A tryptophan beside the active-site cysteines marked one edge of the site on thioredoxin covered by a 117-residue nanobody. The site also took in neighbouring loops and one face of a helix. All structures and effects described here came from computation, and none was measured.

Target sequence: MAKVTLIHASWCTACPAARRFWKDLKSEYDFEYEEIDVETPEGQALIDKYGIVGVPTTIIDGEVAFTGLPKKADAISRIS

Starting nanobody: QVQLQESGGGLVEAGGSLRLSCLGSGLDFDLALAGWFRQAPGKEREFVASIIVRRGRTNYADSVKGRFTISRDNAKNTVYLQMSSLKPEDTAVYYCAGQGRDTPEVWGQGTQVTVSS

The two are predicted to dock like this:
């Protein structure tokens, strides 16, 4: 079962669409899902670990999978 | 369109200091997130430091904590990396990267830093 982590920020204008995208996909597909605000200590640790320079960024199973809003077919392929 | 340009690299003796600059050009580049990365020959690019620009929050790789400081000067549209207590293992090409609110991430072309023993 894939684990999807979405890194986002309150100042990020593209981030609400990415959050809605993954929540909608969660209603159709079985995966673990969490959202992490980049400005929290947990989010800061993820910046360090994955070398993140932009949000939204999606981490799947310990790898950067998407930067920005994914296409649905690509997201489904990645969580399958 | 937005561009990032690094400068300030060069040859320095171990124990020495350098300051790298990352100048943003183009439209008003209200950086929200900026960072420095480095790549040594034959190695993968690694994270060095980042700053959340509006709040001034910084992160550092463990290998550079206490020696490197990332900072910003919004009036000059510039992000800095102050490097001190340099070691030969800090030798690499250093890249600046950043993102504004509605822009994709942008990368500079890199500046070489060489630390002699």
């Amino acid at each position: 079962m894939a684990k999807v982590t979405l890194i986002h920020a309150s100042w990020c204008t593209a981030c609400p669409a990415a959050r809605r995208f993954w929540k909608d996909l969660k209603s159709e597909y079985d995966f673990e899902y969490e959202e992490i605000d980049v400005e929290t200590p947990e989010g800061q640790a993820l910046i360090d670990k994955y070398g993140i320079v932009g949000v939204p960024t999606t981490i799947i199973d310990g790898e950067v999978a998407f930067t920005g809003l994914p296409k649905k077919a690509d997201a489904i392929s990645r969580i399958s | 369109q937005v561009q990032l340009q690094e400068s300030g690299g060069g040859l320095v003796e171990a124990g020495g200091s350098l300051r790298l600059s990352c100048l943003g050009s183009g439209l008003d580049f209200d950086l929200a997130l900026a960072g420095w990365f480095r790549q040594a020959p034959g190695k993968e690019r690694e994270f060095v430091a980042s700053i959340i620009v509006r709040r001034g929050r910084t992160n550092y790789a463990d290998s550079v904590k206490g020696r490197f400081t990332i900072s910003r000067d919004n009036a000059k549209n510039t992000v800095y990396l102050q490097m001190s207590s340099l070691k030969p293992e800090d030798t690499a090409v250093y890249y600046c990267a950043g993102q504004g609110r509605d822009t994709p991430e942008v990368w500079g072309q890199g500046t070489q830093v060489t630390v002699s023993s």

Residues were numbered sequentially along each chain, not by an antibody scheme. At the start, the binder's CDR1 lay against target Trp11, Val53 and Gly54, CDR2 faced Val38, Glu39 and Gln44, and CDR3 met Thr13 and the loop from Val53 to Val55. Binder framework residues Phe37 and Phe47 together covered target Ile47, Asp48, Gly51 and Val53. Below, every changed residue belonged to the binder, and the residues it touched belonged to the target. Each mutant was built from, and compared with, the best design so far.

The first mutant changed Ser50 to Thr in CDR2 and Arg101 to Glu in CDR3. Ser50 had grazed Ile47, and the Arg101 backbone had hydrogen-bonded to Thr13. As a result of these changes, predicted affinity roughly held, and neither was kept. Thr50 rested on Ile47, while Glu101 met Trp11 and still bonded to Thr13 through its backbone, which may explain why reversing the charge was tolerated.

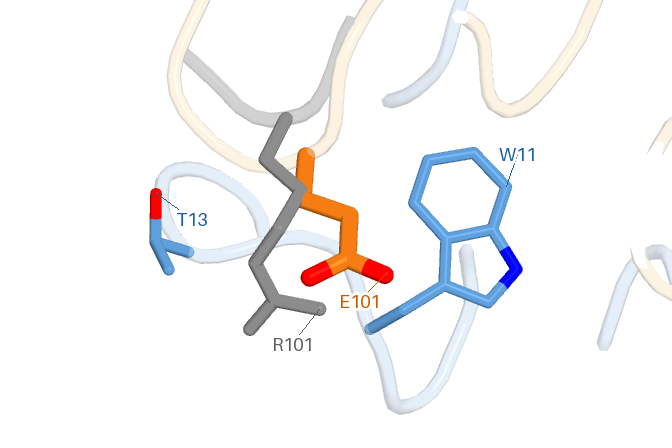
Arg101 to Glu, with the old side chain gray, the new one orange, and target Trp11 and Thr13 blue. These views use one predicted model apiece and draw its polar contacts as dashes; only those that persist from model to model count as bonds in the text.

Next, Asn59 to Val replaced a CDR2 residue that had touched and hydrogen-bonded to Gln44. Following this change, the complex showed improved predicted binding, and Val59 was kept. Valine lay against Gln44, Ile47 and Asp48, suggesting that nonpolar coverage of this helix was worth more than the hydrogen bond.

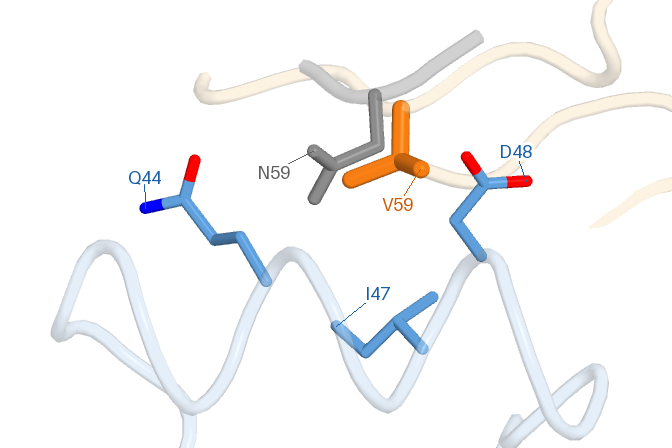
Asn59 to Val, with target Gln44, Ile47 and Asp48.

Arg55 to Asn in CDR2 was paired with Arg101 to Tyr. Arg55 had formed a salt bridge with Glu39, and Arg101 had contacted Trp11 and Thr13. This mutant was predicted to bind about as strongly as before and was set aside. Tyr101 kept both partners, Asn55 hydrogen-bonded to Glu39, and binder Arg54 took over the salt bridge, probably compensating for the lost arginine.

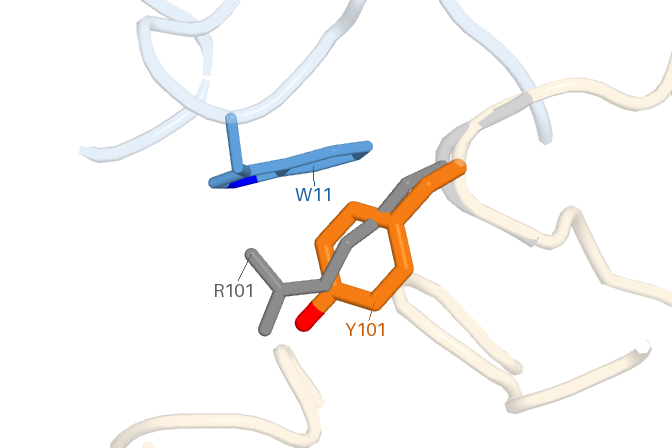
Arg101 to Tyr, with target Trp11.

Another mutant combined Ala34 to Pro, Arg57 to Tyr, Gly98 to Asp and Arg101 to Gly. Ala34 and Gly98 had lightly touched Val53, Arg57 had grazed Glu39 and Gln44, and Arg101 had met Trp11 and Thr13. Assessed against the target, it showed a large loss in predicted affinity and was discarded. No reliable complex emerged. Proline may have distorted the end of CDR1, but no single change could be blamed.

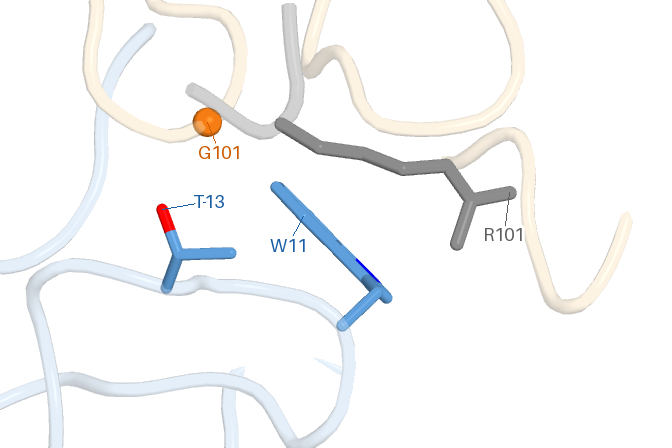
Arg101 to Gly, laid onto the earlier design's pose, with target Trp11 and Thr13.

Ala32 to Gln in CDR1 came with Arg55 to Ser. Ala32 had rested on Trp11, and Arg55 had paired with Glu39. As a result of the changes, computed affinity increased, and both were carried forward. Gln32 stayed on Trp11, joined by binder Gln99, while Ser55 hydrogen-bonded to Glu39. A small polar partner apparently sufficed for that carboxylate, although the two changes were not separated.

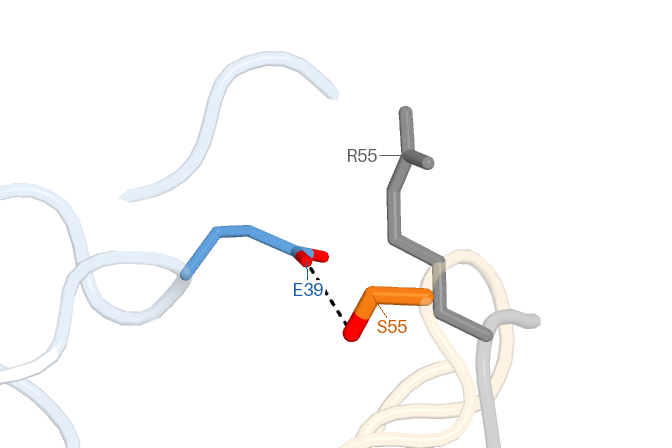
Arg55 to Ser, with target Glu39.

In CDR3, Gln99 to Arg accompanied Arg101 to Glu. Gln99 had touched Trp11, Gly54 and Val55, bonding to the Val55 backbone, and Arg101 had held Thr13 through its own backbone. Following these changes, the modelled complex showed improved binding, and both were kept. Arg99 lay along Val53, Gly54 and Thr67 and hydrogen-bonded to the target backbone from Val53 to Pro56. Glu101 bonded to Thr13 and the Ala14 backbone, and binder Gln32 reached the Val55 backbone. Arginine suits exposed carbonyls and glutamate suits the amides at a helix start, so either change could have contributed.

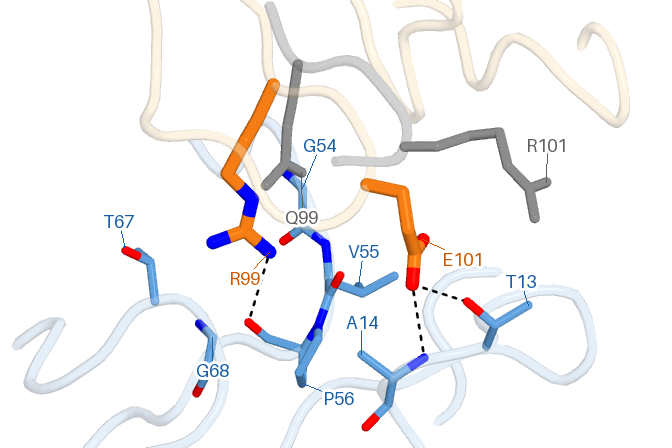
Gln99 to Arg and Arg101 to Glu, with the old binder laid onto the new pose beside target Thr13, Ala14, Gly54 to Pro56 and Thr67.

The next mutant carried Leu33 to Ile, Ser55 to Ala, Gly98 to Arg and Arg99 to Leu. Leu33, in CDR1, had touched Ile47 and Val53, Ser55 had bonded to Glu39, Gly98 had grazed Val53, and Arg99 had lined the Val53 loop. The mutant was predicted to bind far more weakly and was dropped. It could not be placed with confidence. Losing the hydrogen-bonding side chains at binder positions 55 and 99 was one plausible cause.

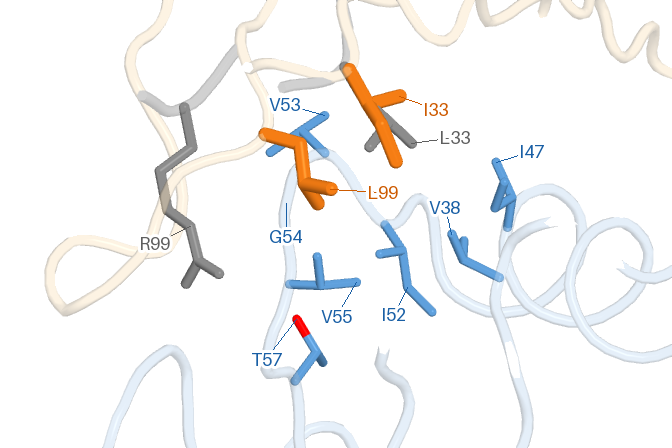
Arg99 to Leu and Leu33 to Ile, laid onto the earlier design's pose, with target Ile47 and Ile52 to Val55.

Arg54 to Lys altered a CDR2 residue that had leaned on Trp11. The mutant showed essentially no change in predicted affinity and was not kept. Lysine also lay against Trp11, suggesting that either long, positive side chain served.

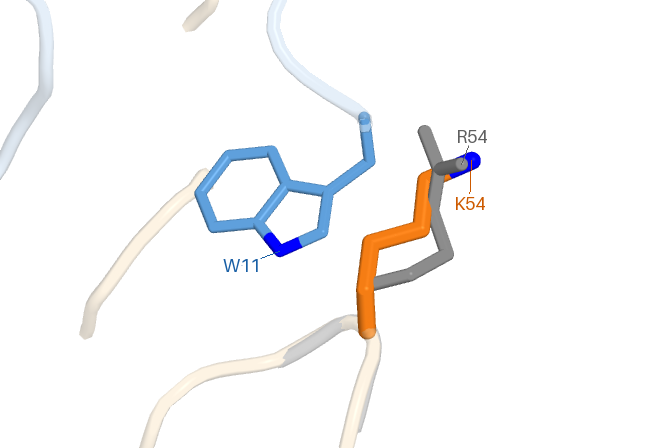
Arg54 to Lys, with target Trp11.

Ile52 to Met replaced a CDR2 residue nestled among Trp11, Val38, Glu39 and Ile47. As a result, predicted affinity decreased sharply, and isoleucine stayed. Methionine retained Val38 and Glu39 but lost Trp11 and Ile47, so its flexible chain probably filled this hollow less well than the branched one.

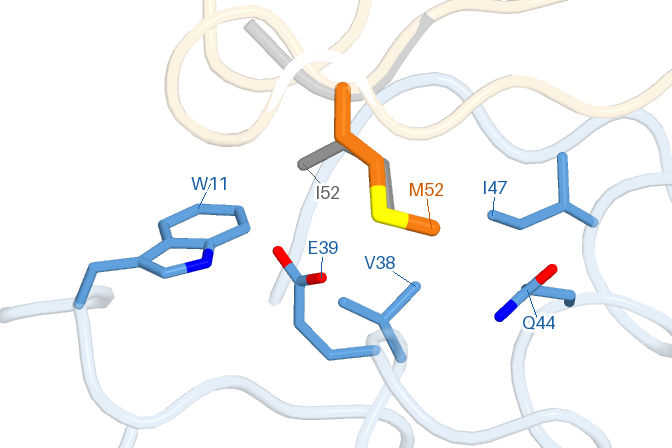
Ile52 to Met, with target Trp11, Val38, Glu39, Gln44 and Ile47.

Leu33 to Ala, Ile52 to Phe, Arg54 to Ala and Arg99 to Thr were made together. The old residues had touched, respectively, Ile47 and Val53, the hollow by Val38, Trp11, and the Val53 loop. Following these changes, the complex showed severely impaired predicted binding, and none was kept. With no dependable arrangement modelled and so many contacts altered at once, the cause remained unresolved.

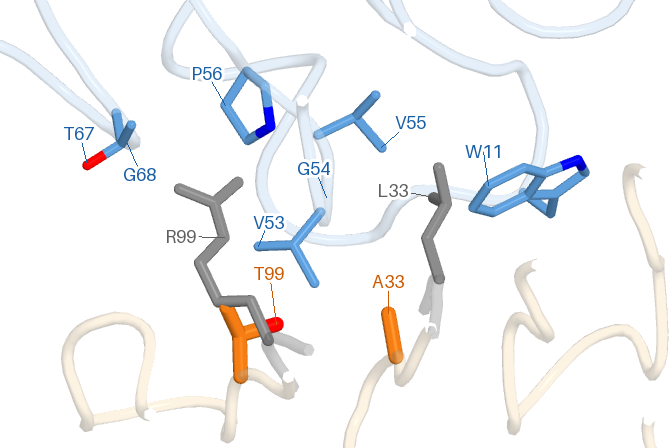
Arg99 to Thr and Leu33 to Ala, with target Trp11, Val53 to Pro56 and Thr67.

Ile52 to Tyr returned to the residue lying among target Trp11, Val38, Glu39 and Ile47. Following this change, the binder was expected to bind far more weakly, and it was rejected. Its position on the target was uncertain, but the aromatic ring was probably too bulky for the hollow.

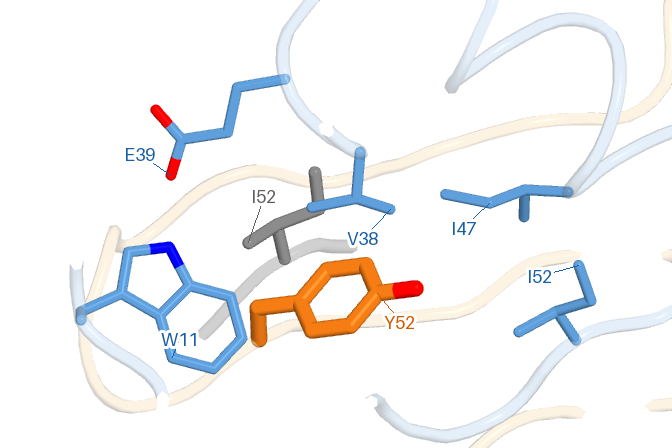
Binder Ile52 to Tyr, with target Trp11, Val38, Glu39, Ile47 and Ile52.

Another mutant joined Ile52 to Val, Thr58 to Asp, Arg99 to His and Glu101 to Asp. Ile52 had filled the hollow, Thr58 had grazed Gln44, Arg99 had lined the Val53 loop, and Glu101 had bonded to Thr13 and Ala14. It registered a large loss in computed affinity and was discarded. Val52, Asp58 and Asp101 made only glancing contacts, and His99 bonded to Val55 alone. The shorter side chains at binder positions 52, 99 and 101 seemed to lack the necessary reach.

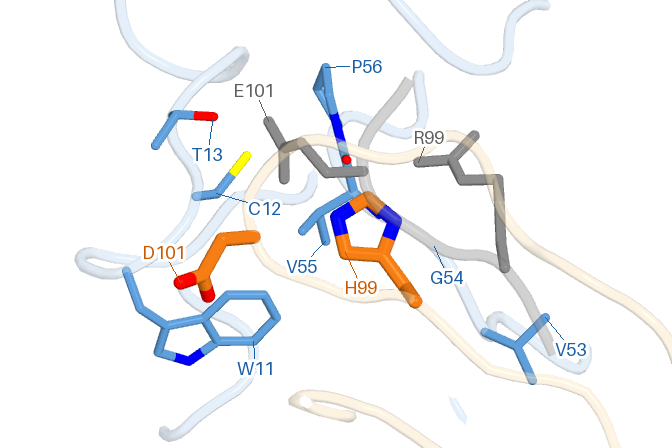
Arg99 to His and Glu101 to Asp, with target Trp11 to Thr13 and Val53 to Pro56.

Leu33 to Val, Ser55 to Glu, Asp102 to Ser and Glu105 to Asp came next. Leu33 had touched Ile47 and Val53, and Ser55 had bonded to Glu39. In CDR3, Asp102 had brushed Ala14 and Glu105 had rested on Val53. As a result of the changes, predicted affinity fell steeply, and all were dropped. No trustworthy complex was obtained, though repulsion between binder Glu55 and target Glu39, or the shorter Val33, could have contributed.

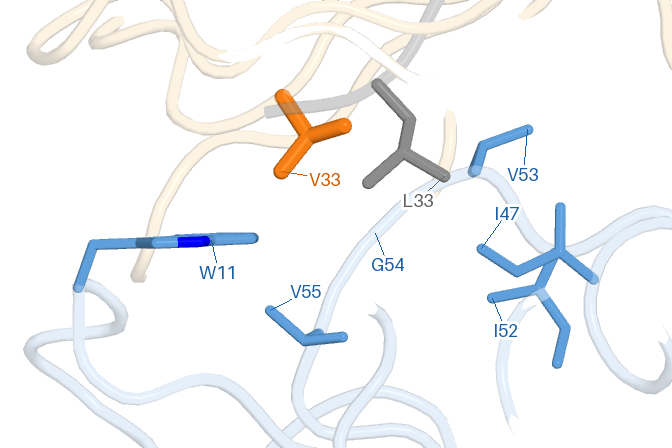
Leu33 to Val, with target Trp11, Ile47 and Ile52 to Val55.

Ser50 to Thr was combined with Thr58 to Asp, Gly98 to Arg and Glu101 to Gln. The first three residues had skimmed Ile47, Gln44 and Val53, respectively, while Glu101 had bonded to Thr13 and Ala14. Following these changes, the complex showed roughly unchanged predicted binding, and the best design so far stood. Thr50 met Ile47, Gln101 bonded to Thr13 and the Trp11 backbone, and Asp58 and Arg98 made no lasting contact. Hydrogen bonding thus seemed more important than charge at position 101.

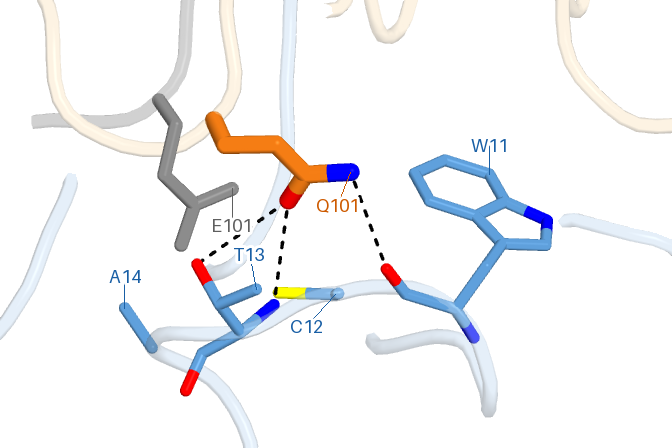
Glu101 to Gln, with target Trp11, Cys12, Thr13 and Ala14.

Leu33 to Ala was then made alone, at the residue resting on Ile47 and Val53. This binder was predicted to bind far more weakly and was not kept. It found no well-defined position, presumably because a methyl group could not reach across this nonpolar patch. This change might by itself have accounted for the loss in the earlier mutant containing it.

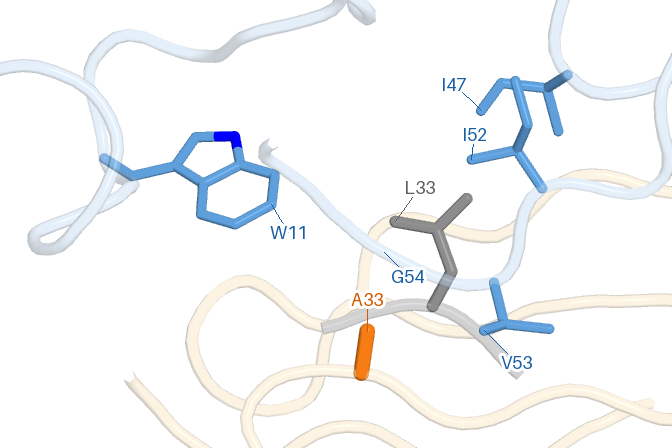
Leu33 to Ala, with target Trp11, Ile47 and Ile52 to Gly54.

Ala97 to Trp changed a residue at the base of CDR3 that had only just reached Val53. Assessed against the target, the mutant showed a large loss in predicted affinity and was rejected. No convincing complex was modelled, and the indole ring probably had too little room.

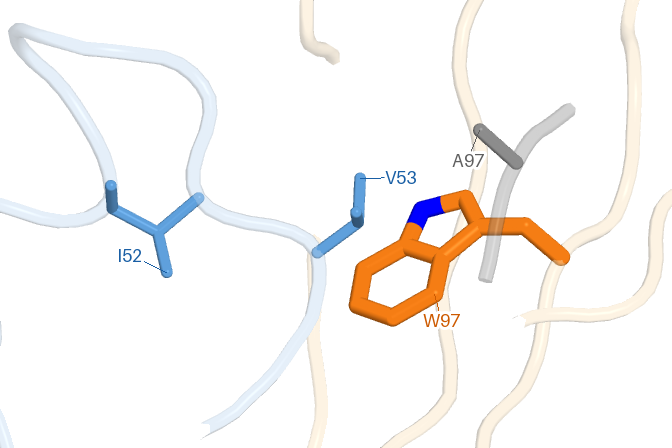
Ala97 to Trp, with target Ile52 and Val53.

A further mutant combined Leu33 to Met, Ala34 to Val, Arg54 to Lys and Arg57 to Leu. Leu33 had touched Ile47 and Val53, Ala34 had no stable partner, and Arg54 had leaned on Trp11. Arg57 had touched Gln44 and held Glu39 by a salt bridge and a bond to its backbone. As a result of the changes, predicted affinity increased, and all were kept. Met33 added Gly54 to its contacts and Leu57 lay against Glu39 and Gln44, whereas Val34 remained without a partner and Lys54 only grazed Trp11. Better packing at binder positions 33 and 57 was a plausible explanation, but neither change was isolated.

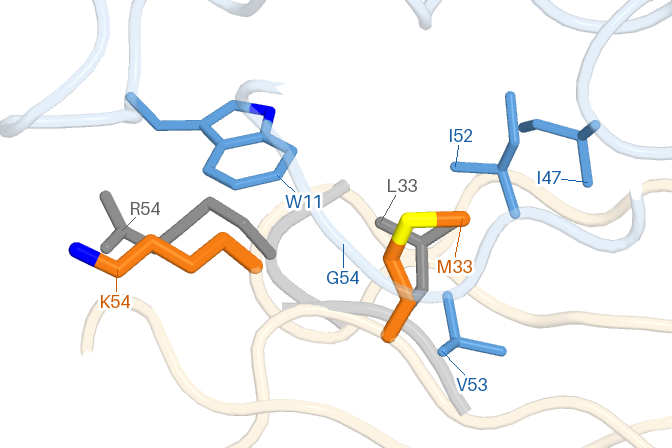
Leu33 to Met and Arg54 to Lys, with target Trp11, Ile47 and Ile52 to Gly54.

This mutant was the best design overall, with a confidently modelled interface and far better predicted binding than the start. It carried Gln32, Met33, Val34, Lys54, Ser55, Leu57, Val59, Arg99 and Glu101.

Final nanobody: QVQLQESGGGLVEAGGSLRLSCLGSGLDFDLQMVGWFRQAPGKEREFVASIIVKSGLTVYADSVKGRFTISRDNAKNTVYLQMSSLKPEDTAVYYCAGRGEDTPEVWGQGTQVTVSS

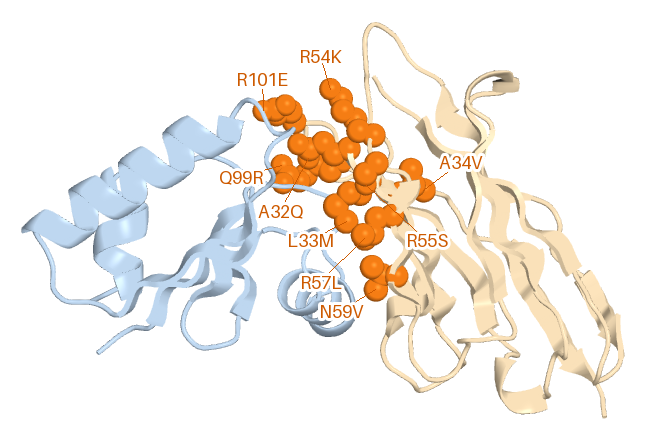
The final complex, with the target pale blue, the binder pale orange, and side chains that differ from the start as orange spheres.

Overall, the predictions favored nonpolar cover over target Ile47 and Val53, supplied by a long Leu or Met at binder position 33 and Val at 59, alongside the unvaried Phe37 and Phe47. At binder position 52 they favored Ile over every replacement tried. Around this core they preferred long polar side chains able to reach the target backbone: Arg99 along the Val53 loop, Glu or Gln at 101 beside Thr13, and Gln32 between Trp11 and Val55, although these were tested only in combinations. Target Glu39 needed no salt bridge and was adequately met by binder Ser55 and Leu57. The predictions disfavored cutting position 33 back to Ala, placing Met or an aromatic ring at 52, and putting a bulky Trp at 97. Less certainly, since other changes came with them, they also disfavored shorter side chains at 99, Pro at 34 and an acidic residue at 55.